# Substitutions in a nanobody designed against dihydrofolate reductase

Target, dihydrofolate reductase: MAVSLIAALDENFAIGRKGQLPWHLPDDLRWFKELTLGKYVLMGYNTALAIGKALPGRTNLVLSRRHEAPFPGQVTVRSIEEARARADGTGLMVVGGGQVYAEALPVAQRLYLTWVNAAVDGADTFFPGVHFSDWTEVSRTHHKADADHAYDFDMVEYIRTA

Starting nanobody, numbered sequentially along the chain: EVQLVESGGGLVQPGGSLTLSCAASGSISIGSYMAWYRQAPGKKRELVAGILSNGSPDYADSVKGRFTISRDNAKNSVYLQMNSLRAEDTAVYYCAVTEGLFEDYKHWGQGTLVTVSS

The predicted pose of the binder on its target:
Amino acid sequence: MAVSLIAALDENFAIGRKGQLPWHLPDDLRWFKELTLGKYVLMGYNTALAIGKALPGRTNLVLSRRHEAPFPGQVTVRSIEEARARADGTGLMVVGGGQVYAEALPVAQRLYLTWVNAAVDGADTFFPGVHFSDWTEVSRTHHKADADHAYDFDMVEYIRTA
Amino acid sequence: EVQLVESGGGLVQPGGSLTLSCAASGSISIGSYMAWYRQAPGKKRELVAGILSNGSPDYADSVKGRFTISRDNAKNSVYLQMNSLRAEDTAVYYCAVTEGLFEDYKHWGQGTLVTVSS
Repeated sequence: MAVSLIAALDENFAIGRKGQLPWHLPDDLRWFKELTLGKYVLMGYNTALAIGKALPGRTNLVLSRRHEAPFPGQVTVRSIEEARARADGTGLMVVGGGQVYAEALPVAQRLYLTWVNAAVDGADTFFPGVHFSDWTEVSRTHHKADADHAYDFDMVEYIRTA
Repeated sequence: EVQLVESGGGLVQPGGSLTLSCAASGSISIGSYMAWYRQAPGKKRELVAGILSNGSPDYADSVKGRFTISRDNAKNSVYLQMNSLRAEDTAVYYCAVTEGLFEDYKHWGQGTLVTVSS
């Protein structure tokens, strides 16, 4: 059962500000979609609210003690272990927020991290600290700022070192 | 459906200032990105500045320090303060809204012309 985390973060590990992403990077959103389509995605309740609907073509799991998820097509689970069990054979993609990343990181086998060349002022949500000596980088794609992107970024895949 | 109405374009002398405004009608989603693009004759359309609903702005390098983007979520409006205008800022400026944090669905305005000339 592969648990993967997918996130975009700046040089200070910032992932959010006031319940939203701190940047708009369409090609990173495309990579996110490519990596998550057909899979189970796991998110916290506030992340589910911020997305505003169930992500199409994916099974949307919301980590919550509540009976109902915020939107139709989302399903609550009470633990990461329950989410892993539901995703058996398909793969579980953890998509945020910071607390859910922190809970999932110890059991994760892959990281899909987009390193945004930015330093966000006023960030209030952060990706958990990672001991990168425990991880092996297996791919990296550099994306220059362009007509649709204000920042350079690197899309990087890591696997946990045995 | 989201409709965008731009205003504020016009003729201005080099070194002058203009404020562009764009109001969105209808509902726009949480996490929407409102932006100004521009297209000069013979050039590709390019991002000038954008701003998320949380107030996080970004700018093209060519306008940093001269242009300021701001947003009023209650009015579904975005503003571009353009100072120290140069001839190379002459373009049609388009307002755009991209809805959703994880979807790239963009609505465009019809554009407003900014001409910087003596």

All structures and effects on binding were computed, not measured.

## Y33I/N54Y/F102N/D104F

In the starting nanobody, Y33 (CDR1) lay against target H24, and N54 (CDR2) hydrogen-bonded to target R17 and L21. In CDR3, F102 contacted target L29, F32, I51 and L55, while D104 grazed target H24, P26 and R30. Predicted affinity fell with Y33I/N54Y/F102N/D104F. No reliable pose emerged. Placing polar asparagine in a hydrophobic pocket was a plausible cause, but was not tested alone.

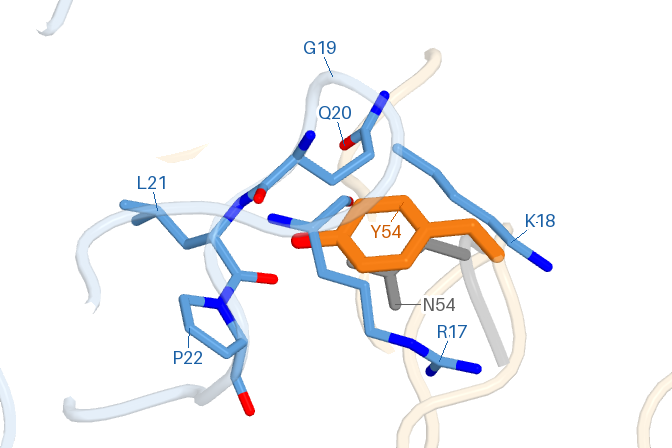
N54Y overlaid on the earlier pose with target R17 to P22, showing the old side chain in gray, the new in orange and target residues in blue. In every panel, a dashed line is a polar contact in that particular model; some don't hold up in repeat predictions, and the text doesn't count them.

## F102W

F102W enlarged the binder ring lying among target L29, F32, I51 and L55. Predicted binding was essentially unchanged, and the substitution was not kept. Tryptophan met the same four residues, suggesting that the extra bulk fitted but added little. Elsewhere, framework Y37 lost its hydrogen bond to target D148.

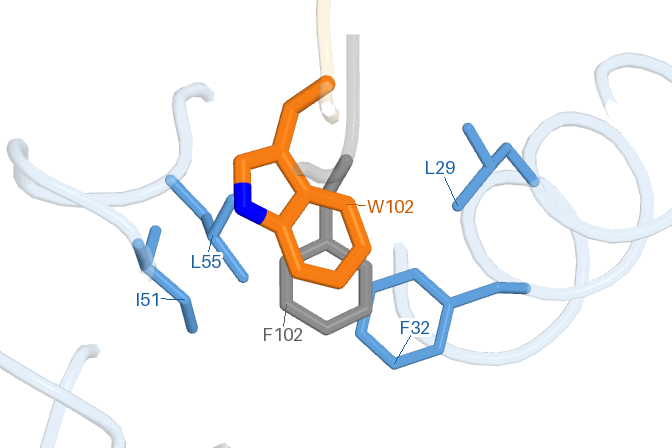
F102W with target L29, F32, I51 and L55.

## L52A/N54S/D58E/L101I

This design altered the binder's hydrogen-bonding N54 along with L52, which contacted target P22 and W23; D58, on target A150 and Y151; and L101, on target L21 and I51. L52A/N54S/D58E/L101I was predicted to weaken binding. The modelled complex was too uncertain to implicate any one substitution.

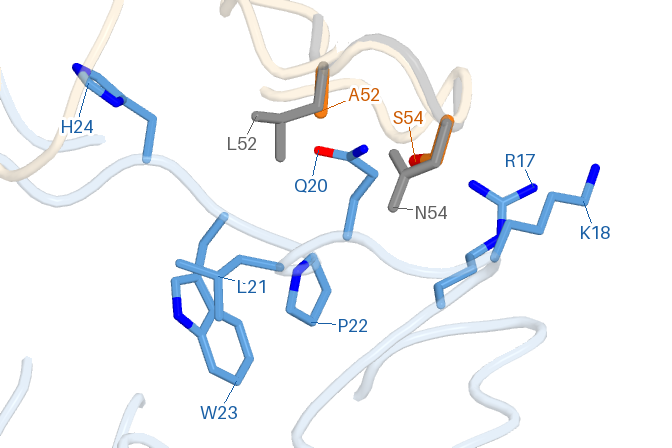
N54S and L52A overlaid on the earlier pose, with target R17, K18 and Q20 to H24.

## S53D/G55L/S56E/D104E

In CDR2, S56 hydrogen-bonded to target R17 and rested on target P22, whereas binder S53, G55 and D104 made only marginal contacts. Predicted affinity dropped with S53D/G55L/S56E/D104E. The nanobody could not be placed with confidence, so the cause remained unresolved.

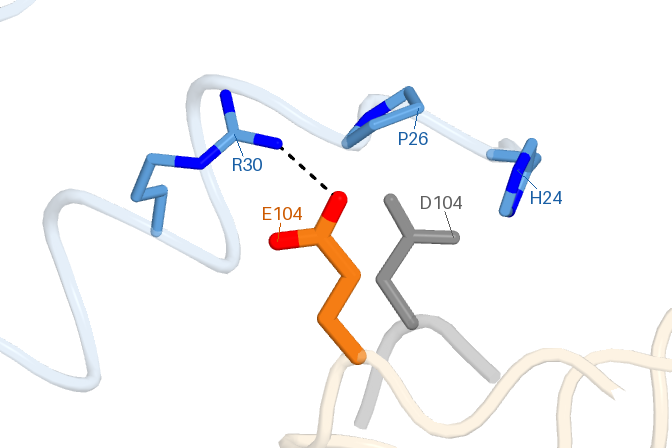
D104E with target H24, P26 and R30.

## I30V/Y33N/D58T/Y59R

Binder Y33 contacted target H24, and binder D58 met target A150 and Y151; the nanobody's I30 and Y59 were peripheral. Together, I30V/Y33N/D58T/Y59R lowered predicted affinity and gave no dependable pose. Removing the aromatic ring beside target H24 may have contributed.

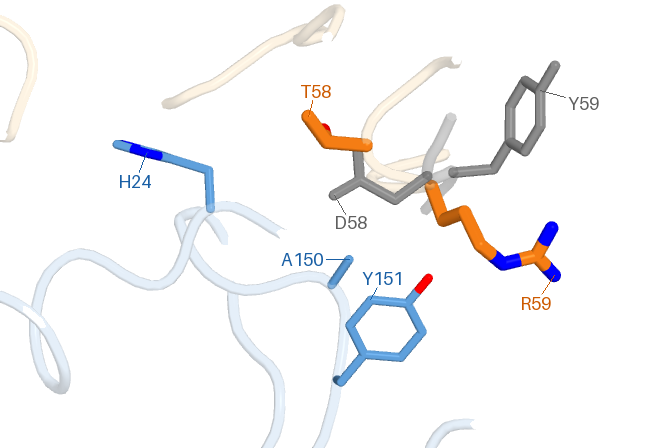
D58T and Y59R with target H24, A150 and Y151.

## G31F

G31F added a large ring to a CDR1 glycine that only brushed target Q20. Binding was predicted to weaken, leaving the starting nanobody as the running best. The pose was uncertain, but the loop may have needed glycine's small size or backbone freedom.

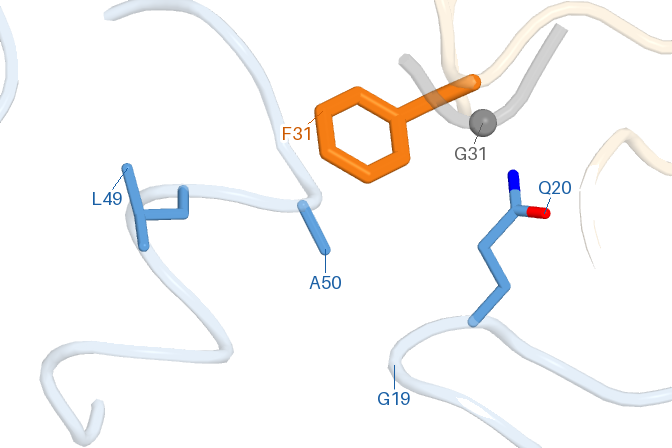
G31F with target G19, Q20, L49 and A50.

## L52A

L52A alone shortened the CDR2 side chain that lay against target P22 and W23. Predicted affinity rose sharply, and this design became the running best.

Alanine merely grazed target L21, but binder Y33 and D58 now reached target W23, and binder S29 hydrogen-bonded to the backbone of target A50. Some contacts were lost, including the bond from binder S56 to target R17. Leucine had probably held its neighbours away from the surface. By inference, the other substitutions in L52A/N54S/D58E/L101I had masked this benefit.

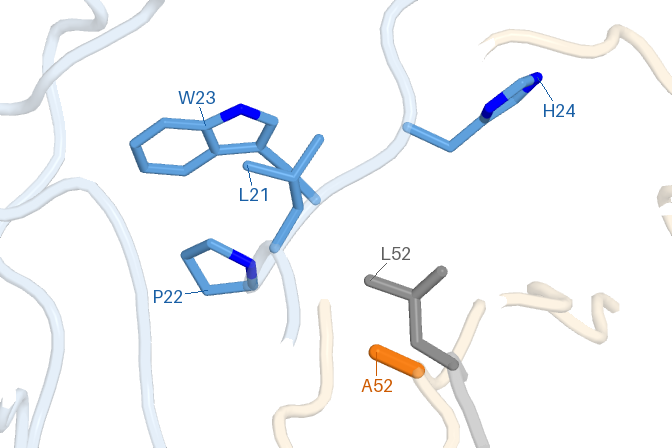
L52A with target L21, P22, W23 and H24.

## L101I

In the running best, L101 of CDR3 contacted target L21, A50 and I51 and shared a backbone hydrogen bond with that alanine. L101I was predicted to weaken binding greatly, and no reliable pose was found. Isoleucine is similarly hydrophobic but branches closer to the main chain, which may have obstructed the backbone pairing.

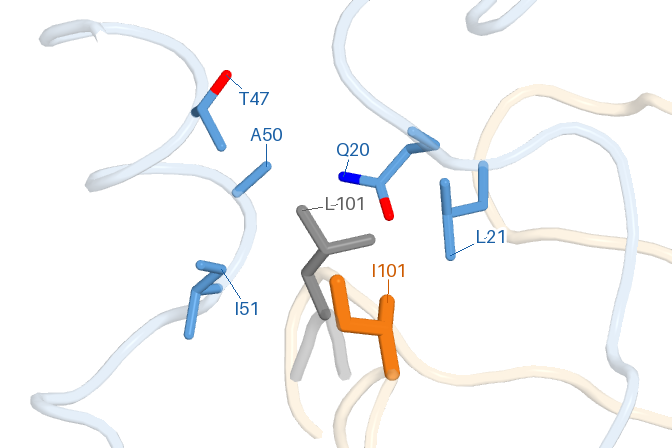
L101I with target Q20, L21, T47, A50 and I51.

## Y105E

Y105E replaced a CDR3 ring resting on target H24 with an acidic side chain. Predicted affinity fell steeply. The complex could not be modelled confidently, but the loss of aromatic packing on the histidine was a possible explanation.

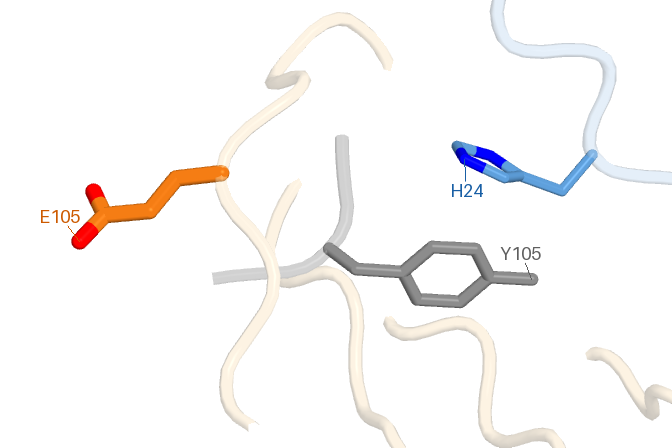
Y105E overlaid on the earlier pose, with target H24.

## F102W on the L52A background

F102W was tested again, with binder F102 now contacting target F32, I51, L55 and V95. This time, binding was predicted to weaken. Tryptophan additionally reached target L21, L29 and T47, but binder D104 lost a hydrogen bond to target H24. On both backgrounds, accommodating the larger ring appeared to cost a polar contact elsewhere.

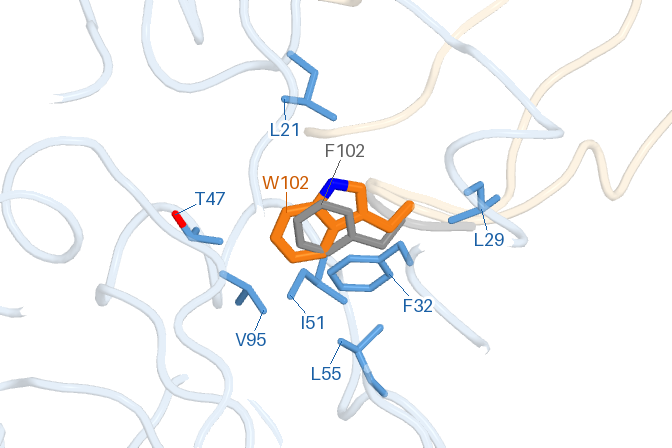
F102W with target L21, L29, F32, T47, I51, L55 and V95.

## N54G/P57A/D104P/K106Y

In CDR2, N54 hydrogen-bonded to the backbone of target R17 and Q20, and P57 grazed target Y151. In CDR3, D104 bonded to target H24, while K106 had no stable partner. N54G/P57A/D104P/K106Y was predicted to strengthen binding, and all four substitutions joined L52A in the running best.

Binder G54 formed a backbone hydrogen bond to target R17. Binder P104 bonded to target H24 through its backbone and lay against target P26 and L29, while binder Y106 settled on the same histidine. Proline may have stiffened CDR3 as both rings added packing, although individual contributions were not separated.

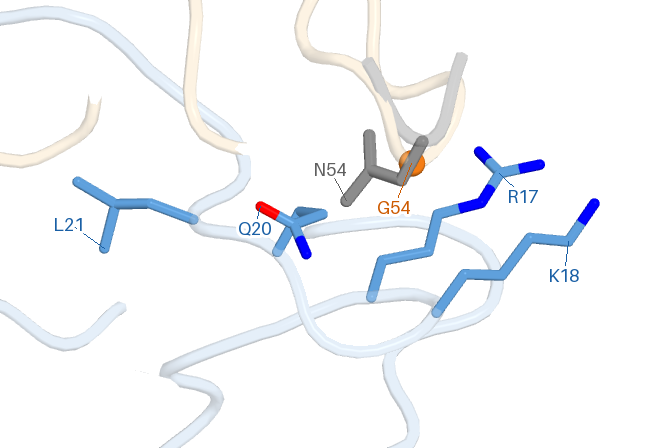
N54G with target R17, K18, Q20 and L21.

## G31F on the L52A/N54G/P57A/D104P/K106Y background

By this stage, binder G31 shared a backbone hydrogen bond with target A50. G31F again reduced predicted affinity. The phenylalanine contacted target G19 and A50, and its backbone bonded to target Q20, but binder positions 29, 31 and 101 all lost their hydrogen bonds to target A50. The ring probably pried this close-fitting patch apart.

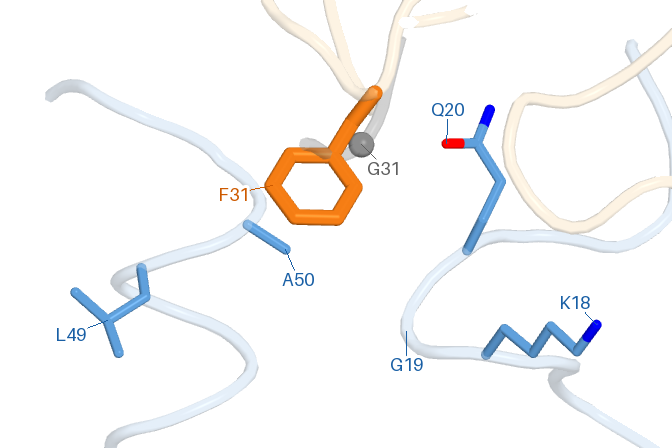
G31F with target K18, G19, Q20, L49 and A50.

## Y105E on the L52A/N54G/P57A/D104P/K106Y background

Y105E was repeated with binder Y105 now only skimming target R30. Predicted affinity rose, and the substitution was carried forward. The glutamate formed a salt bridge with that arginine, although binder S53 and D58 lost contacts with target Q20 and A150, respectively. With binder Y106 covering target H24, position 105 was probably free to trade its ring for a complementary charge, as it had not been earlier.

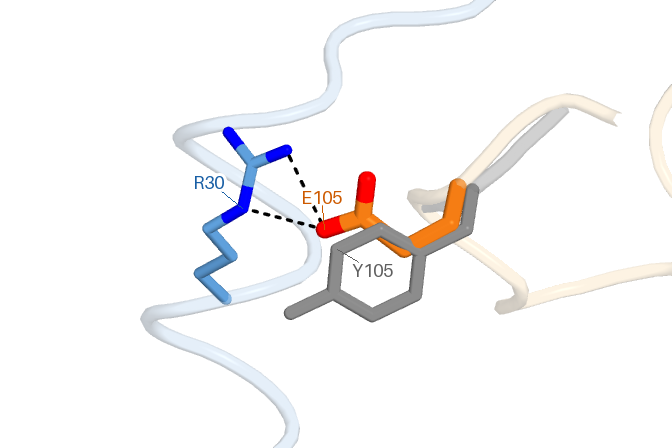
Y105E with target R30.

## I30V

I30V trimmed a CDR1 side chain that touched target Q20 and A50. Predicted affinity held about level, and isoleucine was retained. Valine contacted target L49 and A50, apparently exchanging one modest contact for another.

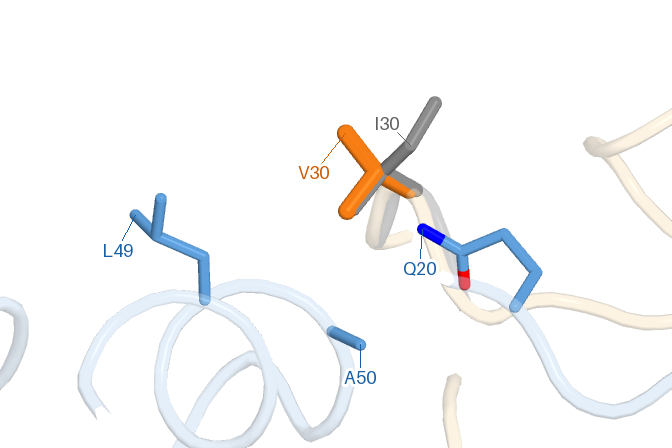
I30V with target Q20, L49 and A50.

## G54R

G54R placed a long cationic side chain where CDR2 now lightly touched target R17, K18 and Q20. A large fall in predicted affinity followed. The arginine lay against target K18, and framework E46 lost contact with target A147. Repulsion from target R17 and K18, or reduced backbone freedom, may have outweighed new hydrogen bonds from binder I30 and S53 to target Q20.

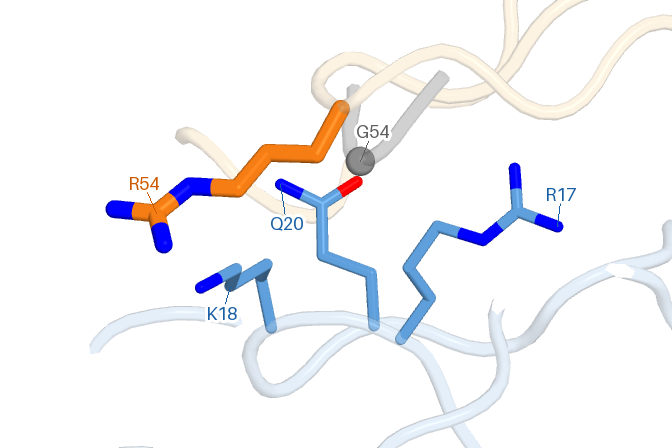
G54R with target R17, K18 and Q20.

## Y106Q

Y106Q exchanged the CDR3 ring on target H24 for a flexible amide. The design was predicted to bind much more weakly and had no trustworthy pose. As with the first Y105E design, the result suggested that this histidine needed an aromatic partner from CDR3.

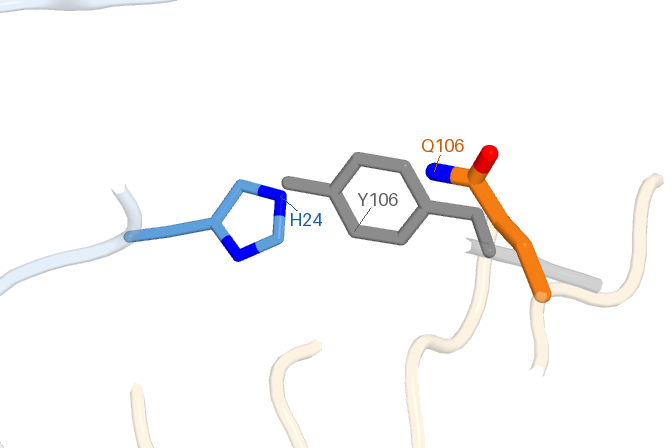
Y106Q with target H24.

## L52A/N54G/P57A/D104P/Y105E/K106Y

The best design overall carried these six substitutions. Its interface was modelled confidently, and its predicted affinity was far above that of the starting nanobody.

Final sequence: EVQLVESGGGLVQPGGSLTLSCAASGSISIGSYMAWYRQAPGKKRELVAGIASGGSADYADSVKGRFTISRDNAKNSVYLQMNSLRAEDTAVYYCAVTEGLFEPEYHWGQGTLVTVSS

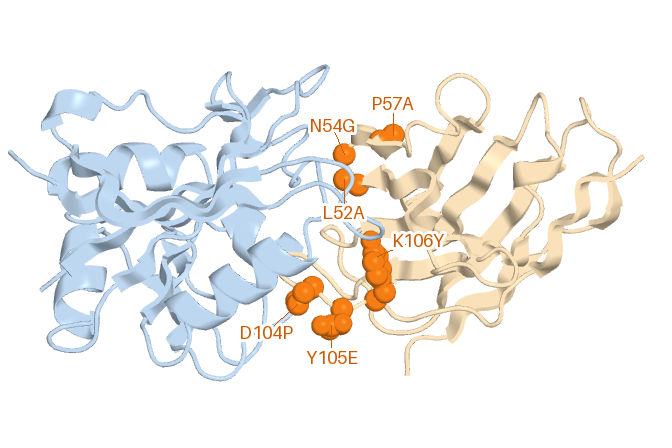
The final complex, with the target in pale blue, the binder in pale orange and side chains differing from the start as orange spheres.

The predictions favored a hydrophobic CDR3 core, with leucine at 101 against target L21, A50 and I51, and phenylalanine at 102 among target F32, T47, I51, L55 and V95. Around it, they favored aromatic cover of target H24, supplied by binder Y33 and Y106, and an acid at binder position 105 facing target R30, the latter only once the set including P104 and Y106 was present. Small residues suited binder positions 31 and 52, and glycine was preferable to arginine at 54. The final model also held salt bridges from binder E99 and E103 to target K53, and hydrogen bonds from framework Y37 and L47 to target D148 and A147, none probed by substitution.

In the binder, the predictions argued against bulk at 31, arginine at 54, isoleucine at 101, tryptophan at 102 and removal of whichever CDR3 tyrosine covered target H24.